# Fitting a nanobody to the helical face of an Hpt domain

The site on this Hpt domain-containing protein from Thalassococcus posed a mixed chemical problem. Its helices presented leucine, valine and methionine side chains among glutamates, aspartates and glutamines. A nanobody (VHH) covering such a face had to bury nonpolar surface without leaving the neighbouring acids and amides short of hydrogen bonds.

Target sequence: MMSGQSTLEEGLSRIRQSFVTRLSGYSVDLLAFLAAPSSIETVDSALFALHKISGSAATLGFSELGMQSKQAEEILREDLTKYAYPSDISVDAVRVVYLTSQEILDASA

Starting nanobody: QVQLQESGGGLVQAGGSLRLSCAASGSTVSGKQMTWYRQAPGKQREWVATMLSNGRTFYASSVEGRFTLSRDNAKNTVYLQMNSLKPEDTAVYYCNLLRGAAGYWGQGTQVTVSS

Co-folded model of the target and the binder:
Amino acid sequence: MMSGQSTLEEGLSRIRQSFVTRLSGYSVDLLAFLAAPSSIETVDSALFALHKISGSAATLGFSELGMQSKQAEEILREDLTKYAYPSDISVDAVRVVYLTSQEILDASA
Amino acid sequence: QVQLQESGGGLVQAGGSLRLSCAASGSTVSGKQMTWYRQAPGKQREWVATMLSNGRTFYASSVEGRFTLSRDNAKNTVYLQMNSLKPEDTAVYYCNLLRGAAGYWGQGTQVTVSS
Repeated sequence: MMSGQSTLEEGLSRIRQSFVTRLSGYSVDLLAFLAAPSSIETVDSALFALHKISGSAATLGFSELGMQSKQAEEILREDLTKYAYPSDISVDAVRVVYLTSQEILDASA
Repeated sequence: QVQLQESGGGLVQAGGSLRLSCAASGSTVSGKQMTWYRQAPGKQREWVATMLSNGRTFYASSVEGRFTLSRDNAKNTVYLQMNSLKPEDTAVYYCNLLRGAAGYWGQGTQVTVSS
């Protein structure tokens, strides 16, 4: 009988692949924000994407992406509270999340 | 075991230049995403620049045009050339290597820019 270890590895692989598939969609939202950071729509979509990435990436082994996403979400929310618009620092923080996401997506293709 | 060692920091006058090095062991720098961050006292760690696995480079708005990333695969080292330095560039600079899902960090090198 195959061990529970093999079944667990298959389950984790599927969960990671599901996350990578979702990351593709989140990446589109981040790119839209980077192209138009003053839009309420792109800001809201980016915050949602960052929140979802930060909530799951680290536990699935994407610890750097998770840390970057958490920091970007915090910075962007702080800017919106203080200034009602993203600063260059928010845009930069989101950009690094996008870049790391693209590396992960490219490695998974 | 992946290890990164930053070097090249120091004290420099505003308008001056420094070249930081990030030497890796336990992993090649070739084909990896390599990132520089910096952290000033009491502030969050700030992204500075990234070289993607394919060699394309990207820079934070505050440093674009003044900082340049490069890579020497033979020495397994990434460089951050910092020109036209300003007092606000004062920070500890950290190198990060992304291999697959895992990020690896150096201990940092101090850059101090006096006015």

All structures and effects on binding were computed predictions, and none was measured. Residues were numbered sequentially along each chain, not by an antibody scheme. Every substitution was made in the nanobody and compared with the parent, meaning the best design up to that point.

## 1. Leu52Ile

With Leu52Ile in CDR2, the design was predicted to bind far worse. Leu52 had rested against target Leu99 and Glu103, whereas the isoleucine variant could not be placed reliably. Since these side chains are isomers, shape probably mattered more than hydrophobicity. The starting design remained the parent.

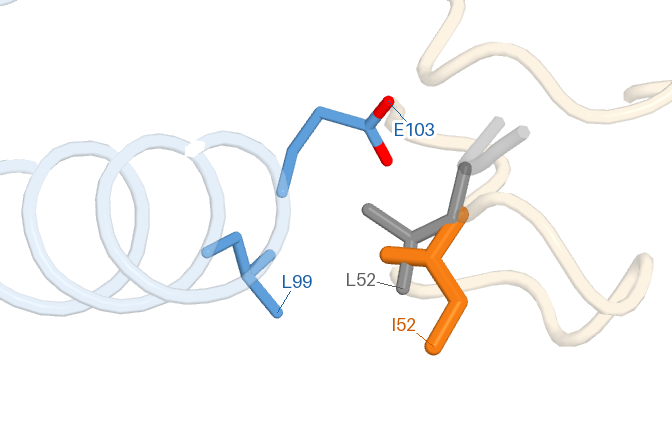
Leu52Ile near target Leu99 and Glu103, with the old side chain gray, the new one orange and target residues blue. These views use one predicted model apiece and draw its polar contacts as dashes; the discussion ignores those that don't recur across predictions.

## 2. Thr50Ser

Thr50Ser, also in CDR2, left predicted affinity about the same and was not kept. Threonine had packed against target Leu99, while serine only grazed Val96 and Leu99. The packing supplied by the methyl group apparently contributed little.

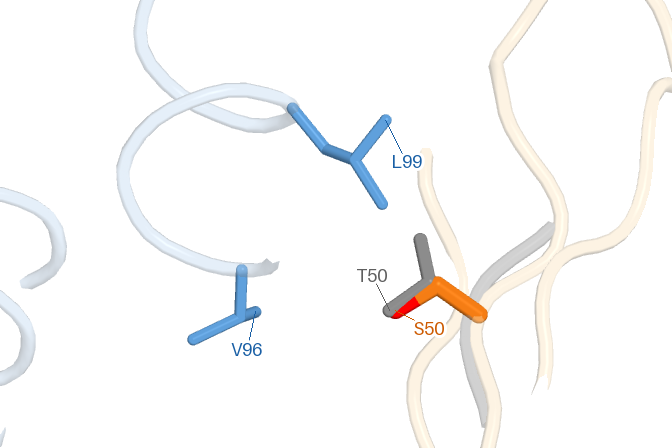
Thr50Ser beside target Val96 and Leu99.

## 3. Gln33Lys

After Gln33Lys in CDR1, the modelled interface deteriorated sharply. Gln33 had hydrogen-bonded to target Thr100 and lain against Glu103, and no dependable binding mode emerged with lysine. A positive charge might seem suited to an acidic face, but it appeared to be a poor replacement for an amide that can both donate and accept hydrogen bonds.

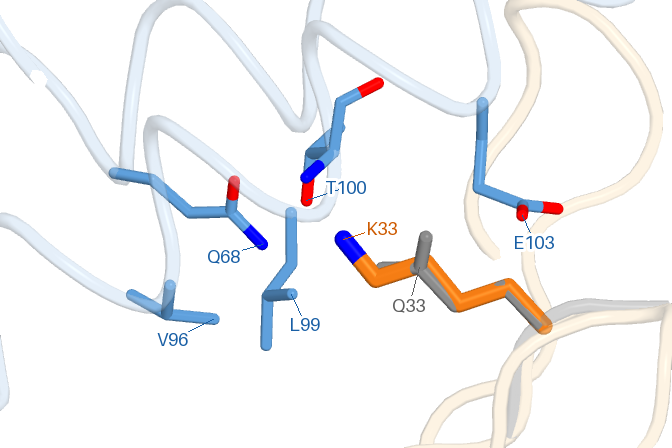
Gln33Lys laid onto the parent's pose, with target Val96, Leu99, Thr100 and Glu103.

## 4. Leu98Met

Leu98Met in CDR3 improved the modelled interface and became the parent. Leucine had contacted target Glu64, and methionine kept that contact while also reaching Thr100. Elsewhere, nanobody Tyr37 gained a hydrogen bond to target Glu64, and nanobody Thr50 lost its packing against target Leu99. The longer, unbranched side chain probably spanned this part of the surface more easily.

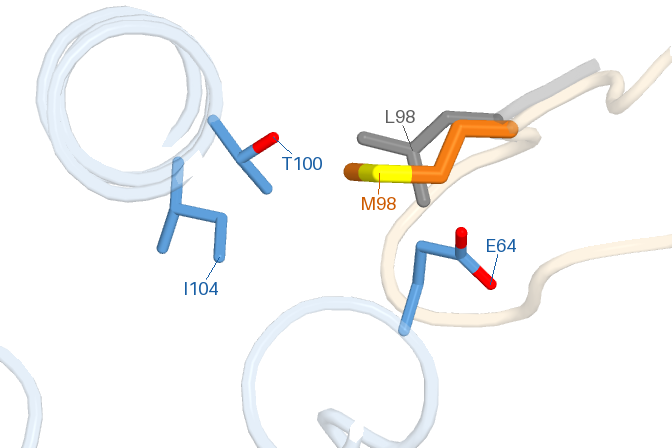
Leu98Met with target Glu64, Thr100 and Ile104.

## 5. Leu52Asn

Leu52Asn gave much lower predicted affinity, and leucine was retained. The parent's contacts with target Leu99 and Glu103 gave way to an uncertain placement of the nanobody. Asparagine branches at the same carbon as leucine, so a similar outline was evidently not enough in a polar side chain.

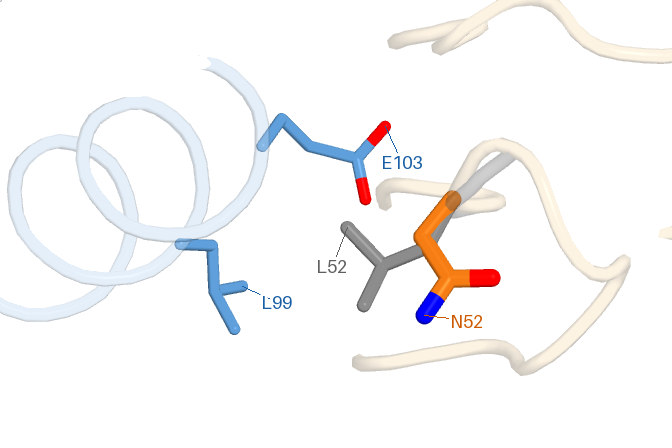
Leu52Asn superimposed on the parent's pose, near target Leu99 and Glu103.

## 6. Leu52Pro

The Leu52Pro design was predicted to bind better and was carried forward. Proline gave up leucine's packing against target Leu99 and only brushed Glu103. However, nanobody Thr50 regained its contact with target Leu99, and nanobody Met98 exchanged target Glu64 for Glu103.

Direct contact at position 52 therefore did not explain the result. Proline may have held CDR2 in a favourable backbone conformation that leucine permitted and that isoleucine and asparagine disfavoured.

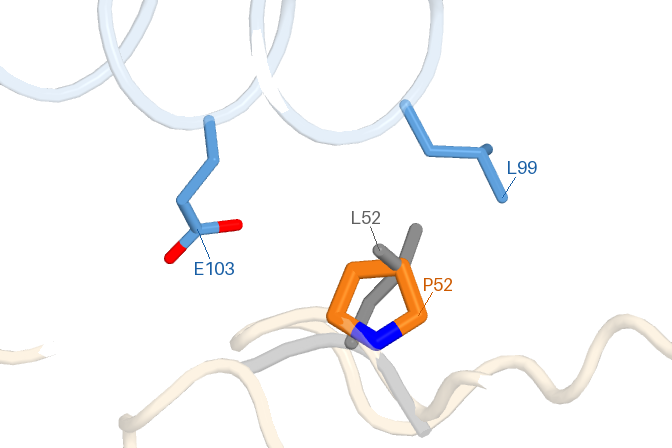
Leu52Pro alongside target Leu99 and Glu103.

## 7. Gln33Arg

Gln33Arg made the modelled interface deteriorate severely and was discarded. Glutamine had bonded to target Thr100 and packed against Glu103, but the arginine design had no trustworthy pose. As with lysine, a longer, charged side chain seemed unable to fill the amide's place.

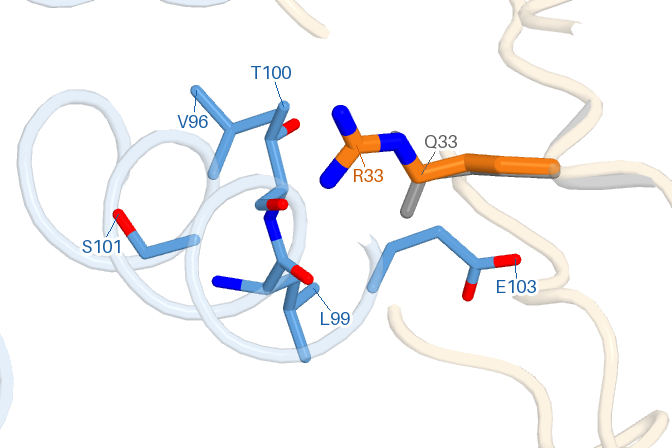
Gln33Arg laid onto the parent's pose, with target Val96, Leu99, Thr100, Ser101 and Glu103.

## 8. Tyr59Asp

With Tyr59Asp in CDR2, predicted affinity was lower, so the parent stood. Tyrosine had made only glancing contact with target Asp92, and aspartate made no lasting contact at all. The hydrogen bond from nanobody Gln44 to target Gln71 also disappeared. Repulsion from the acidic surface or loss of tyrosine's support within the nanobody could have contributed, but the contacts did not settle the cause.

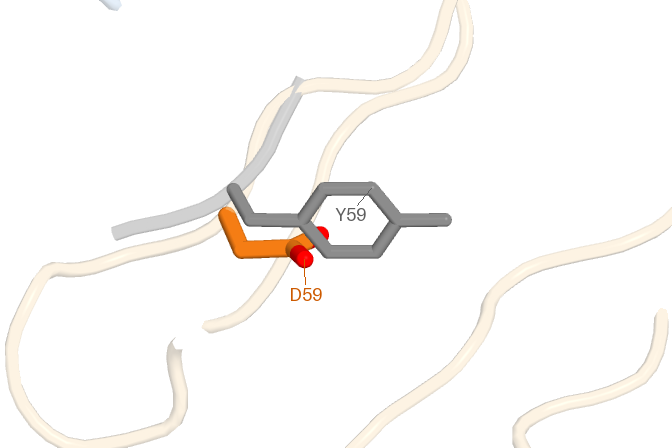
Tyr59Asp, with no target residue near enough to be drawn.

## 9. Ala101Gly

Ala101Gly in CDR3 gave higher predicted affinity, and this design became the parent. Alanine had leaned on target Phe62. Glycine instead formed backbone-to-backbone hydrogen bonds with target Ser63 and Glu64, and nanobody Met98 recovered its packing against Glu64.

These target residues lay where a loop entered a helix, a place where backbone groups often lack partners. Glycine's small size and flexibility probably let CDR3 approach closely enough to pair with them.

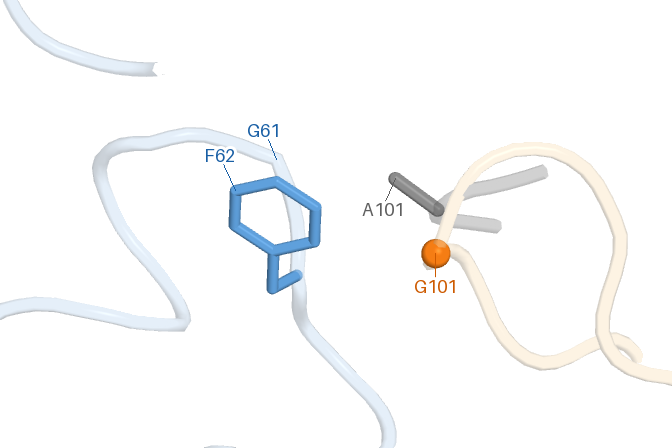
Ala101Gly next to target Gly61 and Phe62.

## 10. Ser53Thr

The CDR2 substitution Ser53Thr produced a design predicted to bind much worse, and it was dropped. Serine had hydrogen-bonded to target Glu103 through both backbone and side chain, whereas threonine scarcely reached it. Nanobody Gly101 also lost its backbone bonds to target Ser63 and Glu64. New packing and a hydrogen bond between nanobody Trp105 and target Glu64 did not compensate. Although the hydroxyl was preserved, the added methyl group probably disturbed a tight bonding geometry.

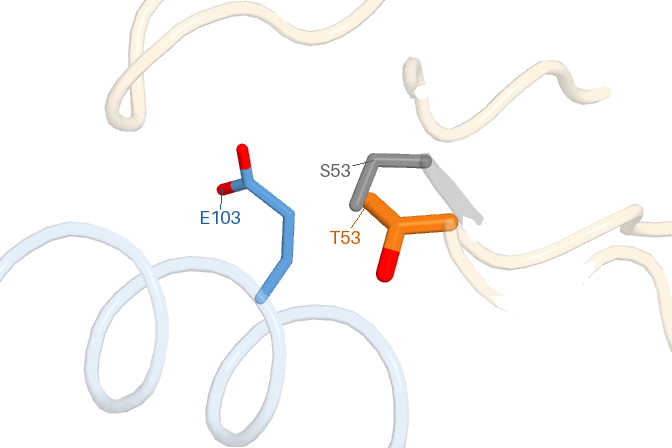
Ser53Thr beside target Glu103.

## 11. Ser53Asp

Following Ser53Asp, the modelled interface deteriorated greatly, and serine stayed. No reliable arrangement of the complex was found. In the parent's geometry, a carboxylate would have replaced the hydroxyl bonded to target Glu103, so loss of a donor and charge repulsion were plausible causes.

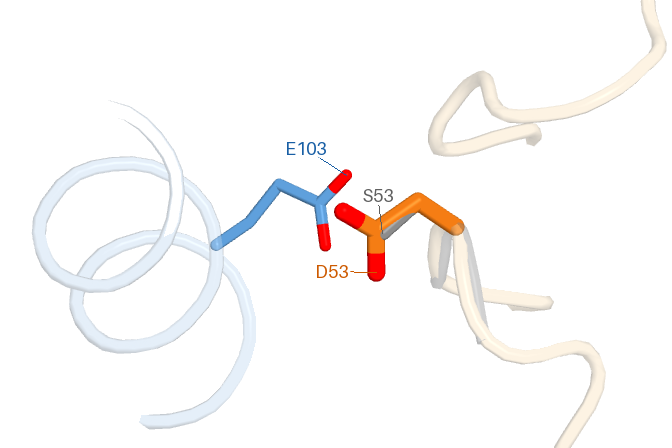
Ser53Asp overlaid on the parent's pose, near target Glu103.

## 12. Gln33Arg

Gln33Arg, repeated on the parent that now carried Gly101, again gave far lower predicted affinity. The nanobody could not be positioned with confidence once the glutamine contacting target Thr100 and Glu103 was replaced. The parent's added backbone bonds in CDR3 had apparently not made Gln33 dispensable.

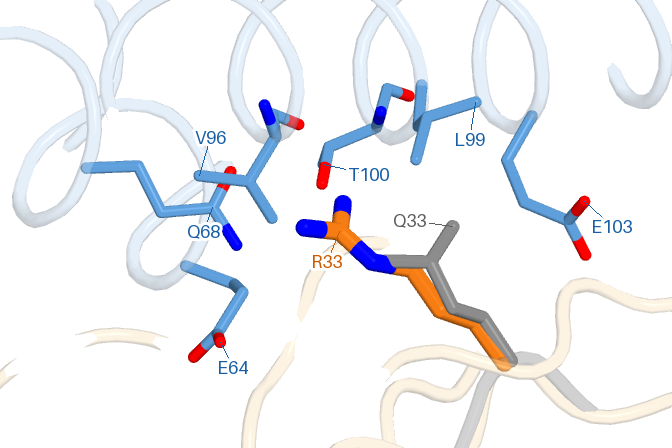
Gln33Arg laid onto the parent's pose, with target Glu64, Gln68, Val96, Leu99, Thr100 and Glu103.

## 13. Gly31Asp

Gly31Asp in CDR1 left the modelled interface essentially unchanged and was not adopted. Glycine had been at the edge of contact with target Glu103, and aspartate formed no persistent interaction. An extra negative charge was tolerated here, presumably because it stayed clear of the target.

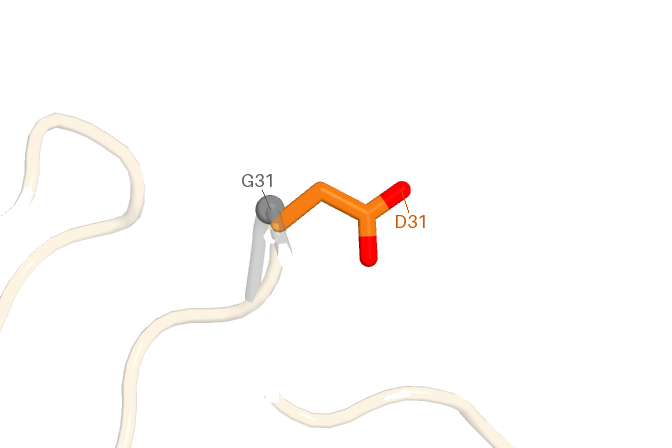
Gly31Asp, with no target residue close enough to show.

## 14. Gly101Thr

Carrying Gly101Thr, the nanobody was predicted to bind worse, and glycine was kept. Threonine hydrogen-bonded to the backbone of target Gly61 and packed against Gly61 and Phe62, in place of the backbone pairing with Ser63 and Glu64. Together with the alanine result, this suggested that side-chain contact with the target loop was worth less than backbone bonding at the start of the helix.

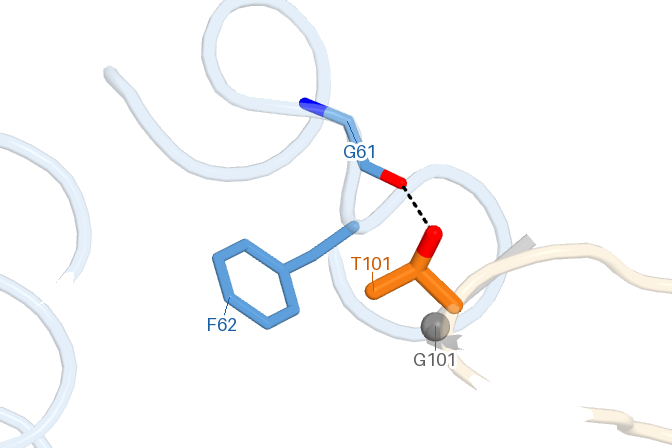
Gly101Thr with target Gly61 and Phe62.

## 15. Gly103Leu

Gly103Leu in CDR3 lowered predicted affinity and was set aside. The glycine backbone had bonded to target Ser63, whereas leucine lay against a different patch, target Asp88 and Ile89. Nanobody Trp47 gained contact with target Leu99 as nanobody Thr50 lost it. The hydrogen bonds from nanobody Tyr37 and Gln44 to target Glu64 and Gln71, respectively, were also lost. The added bulk seemed to buy packing at the expense of more useful polar contacts.

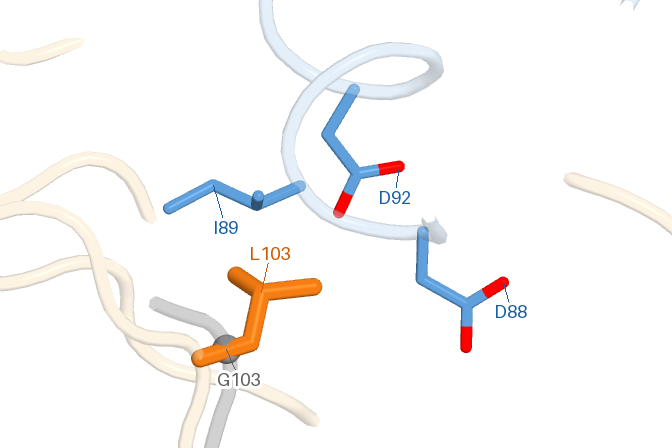
Gly103Leu with the parent laid onto the new pose, near target Asp88, Ile89 and Asp92.

## 16. Thr50Phe

The Thr50Phe design was predicted to bind about as well as the parent, which it did not replace. Phenylalanine covered target Val96 as well as Leu99, and the pose shifted. Nanobody Gln44 traded its bond to target Gln71 for packing against Lys70, while nanobody Trp47 gained contact with target Gln68 and a backbone hydrogen bond to Gln71. Nanobody Gln33 lost its packing against target Glu103, and nanobody Tyr37 its bond to target Glu64. The gains and losses appeared to cancel.

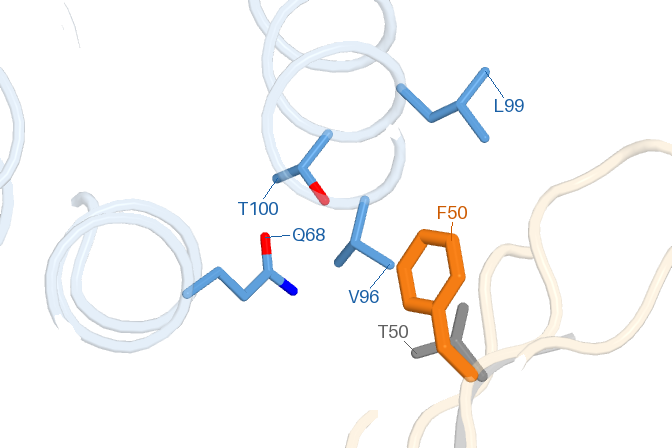
Thr50Phe with the parent laid onto the new pose, beside target Gln68, Val96, Leu99 and Thr100.

## The final design

The best design combined Leu98Met, Leu52Pro and Ala101Gly. It was predicted to bind far better than the starting nanobody, and its interface was modelled with confidence.

Final nanobody: QVQLQESGGGLVQAGGSLRLSCAASGSTVSGKQMTWYRQAPGKQREWVATMPSNGRTFYASSVEGRFTLSRDNAKNTVYLQMNSLKPEDTAVYYCNLMRGGAGYWGQGTQVTVSS

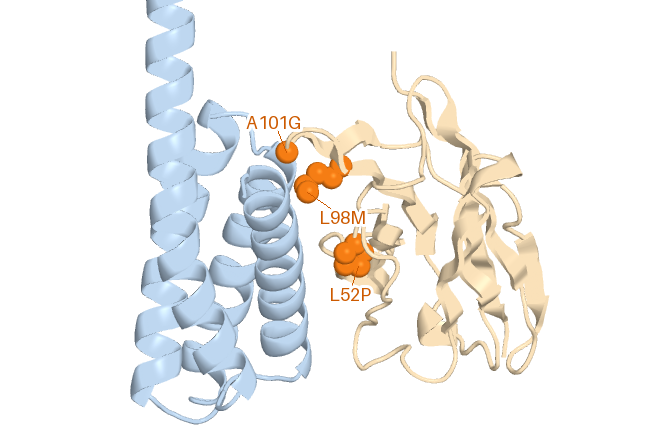
The final complex, with the target pale blue, the nanobody pale orange and side chains that differ from the start as orange spheres.

## What this target wanted from a binder

The predictions favoured precisely sized, neutral hydrogen-bonding groups around target Thr100 and Glu103, namely glutamine at nanobody position 33 and serine at 53. Proline did best at 52, possibly by shaping the loop. In CDR3, they favoured a flexible, nonpolar methionine at 98, spanning target Glu64, Thr100 and Glu103, and glycines at 101 and 103, whose backbones bonded to the helix beginning at target Ser63.

Other contacts came from positions that were never varied, so their preferences remained untested. Nanobody Trp47, Phe58 and Trp105 laid aromatic surface against target Val96, Leu99 and Met67, respectively. Nanobody Tyr37, Gln44, Arg45, Ser61 and Asn96 together supplied hydrogen bonds to target Glu64, Gln68, Gln71 and Asp92.

The predictions disfavoured lysine or arginine at nanobody position 33 despite the acidic target, isoleucine or asparagine at 52, threonine or aspartate at 53, aspartate at 59, and added bulk at 101 or 103. Positions 31 and 50 tolerated the changes tried without benefit. Overall, the models favoured close fit and intact hydrogen bonds over extra charge or hydrophobic surface.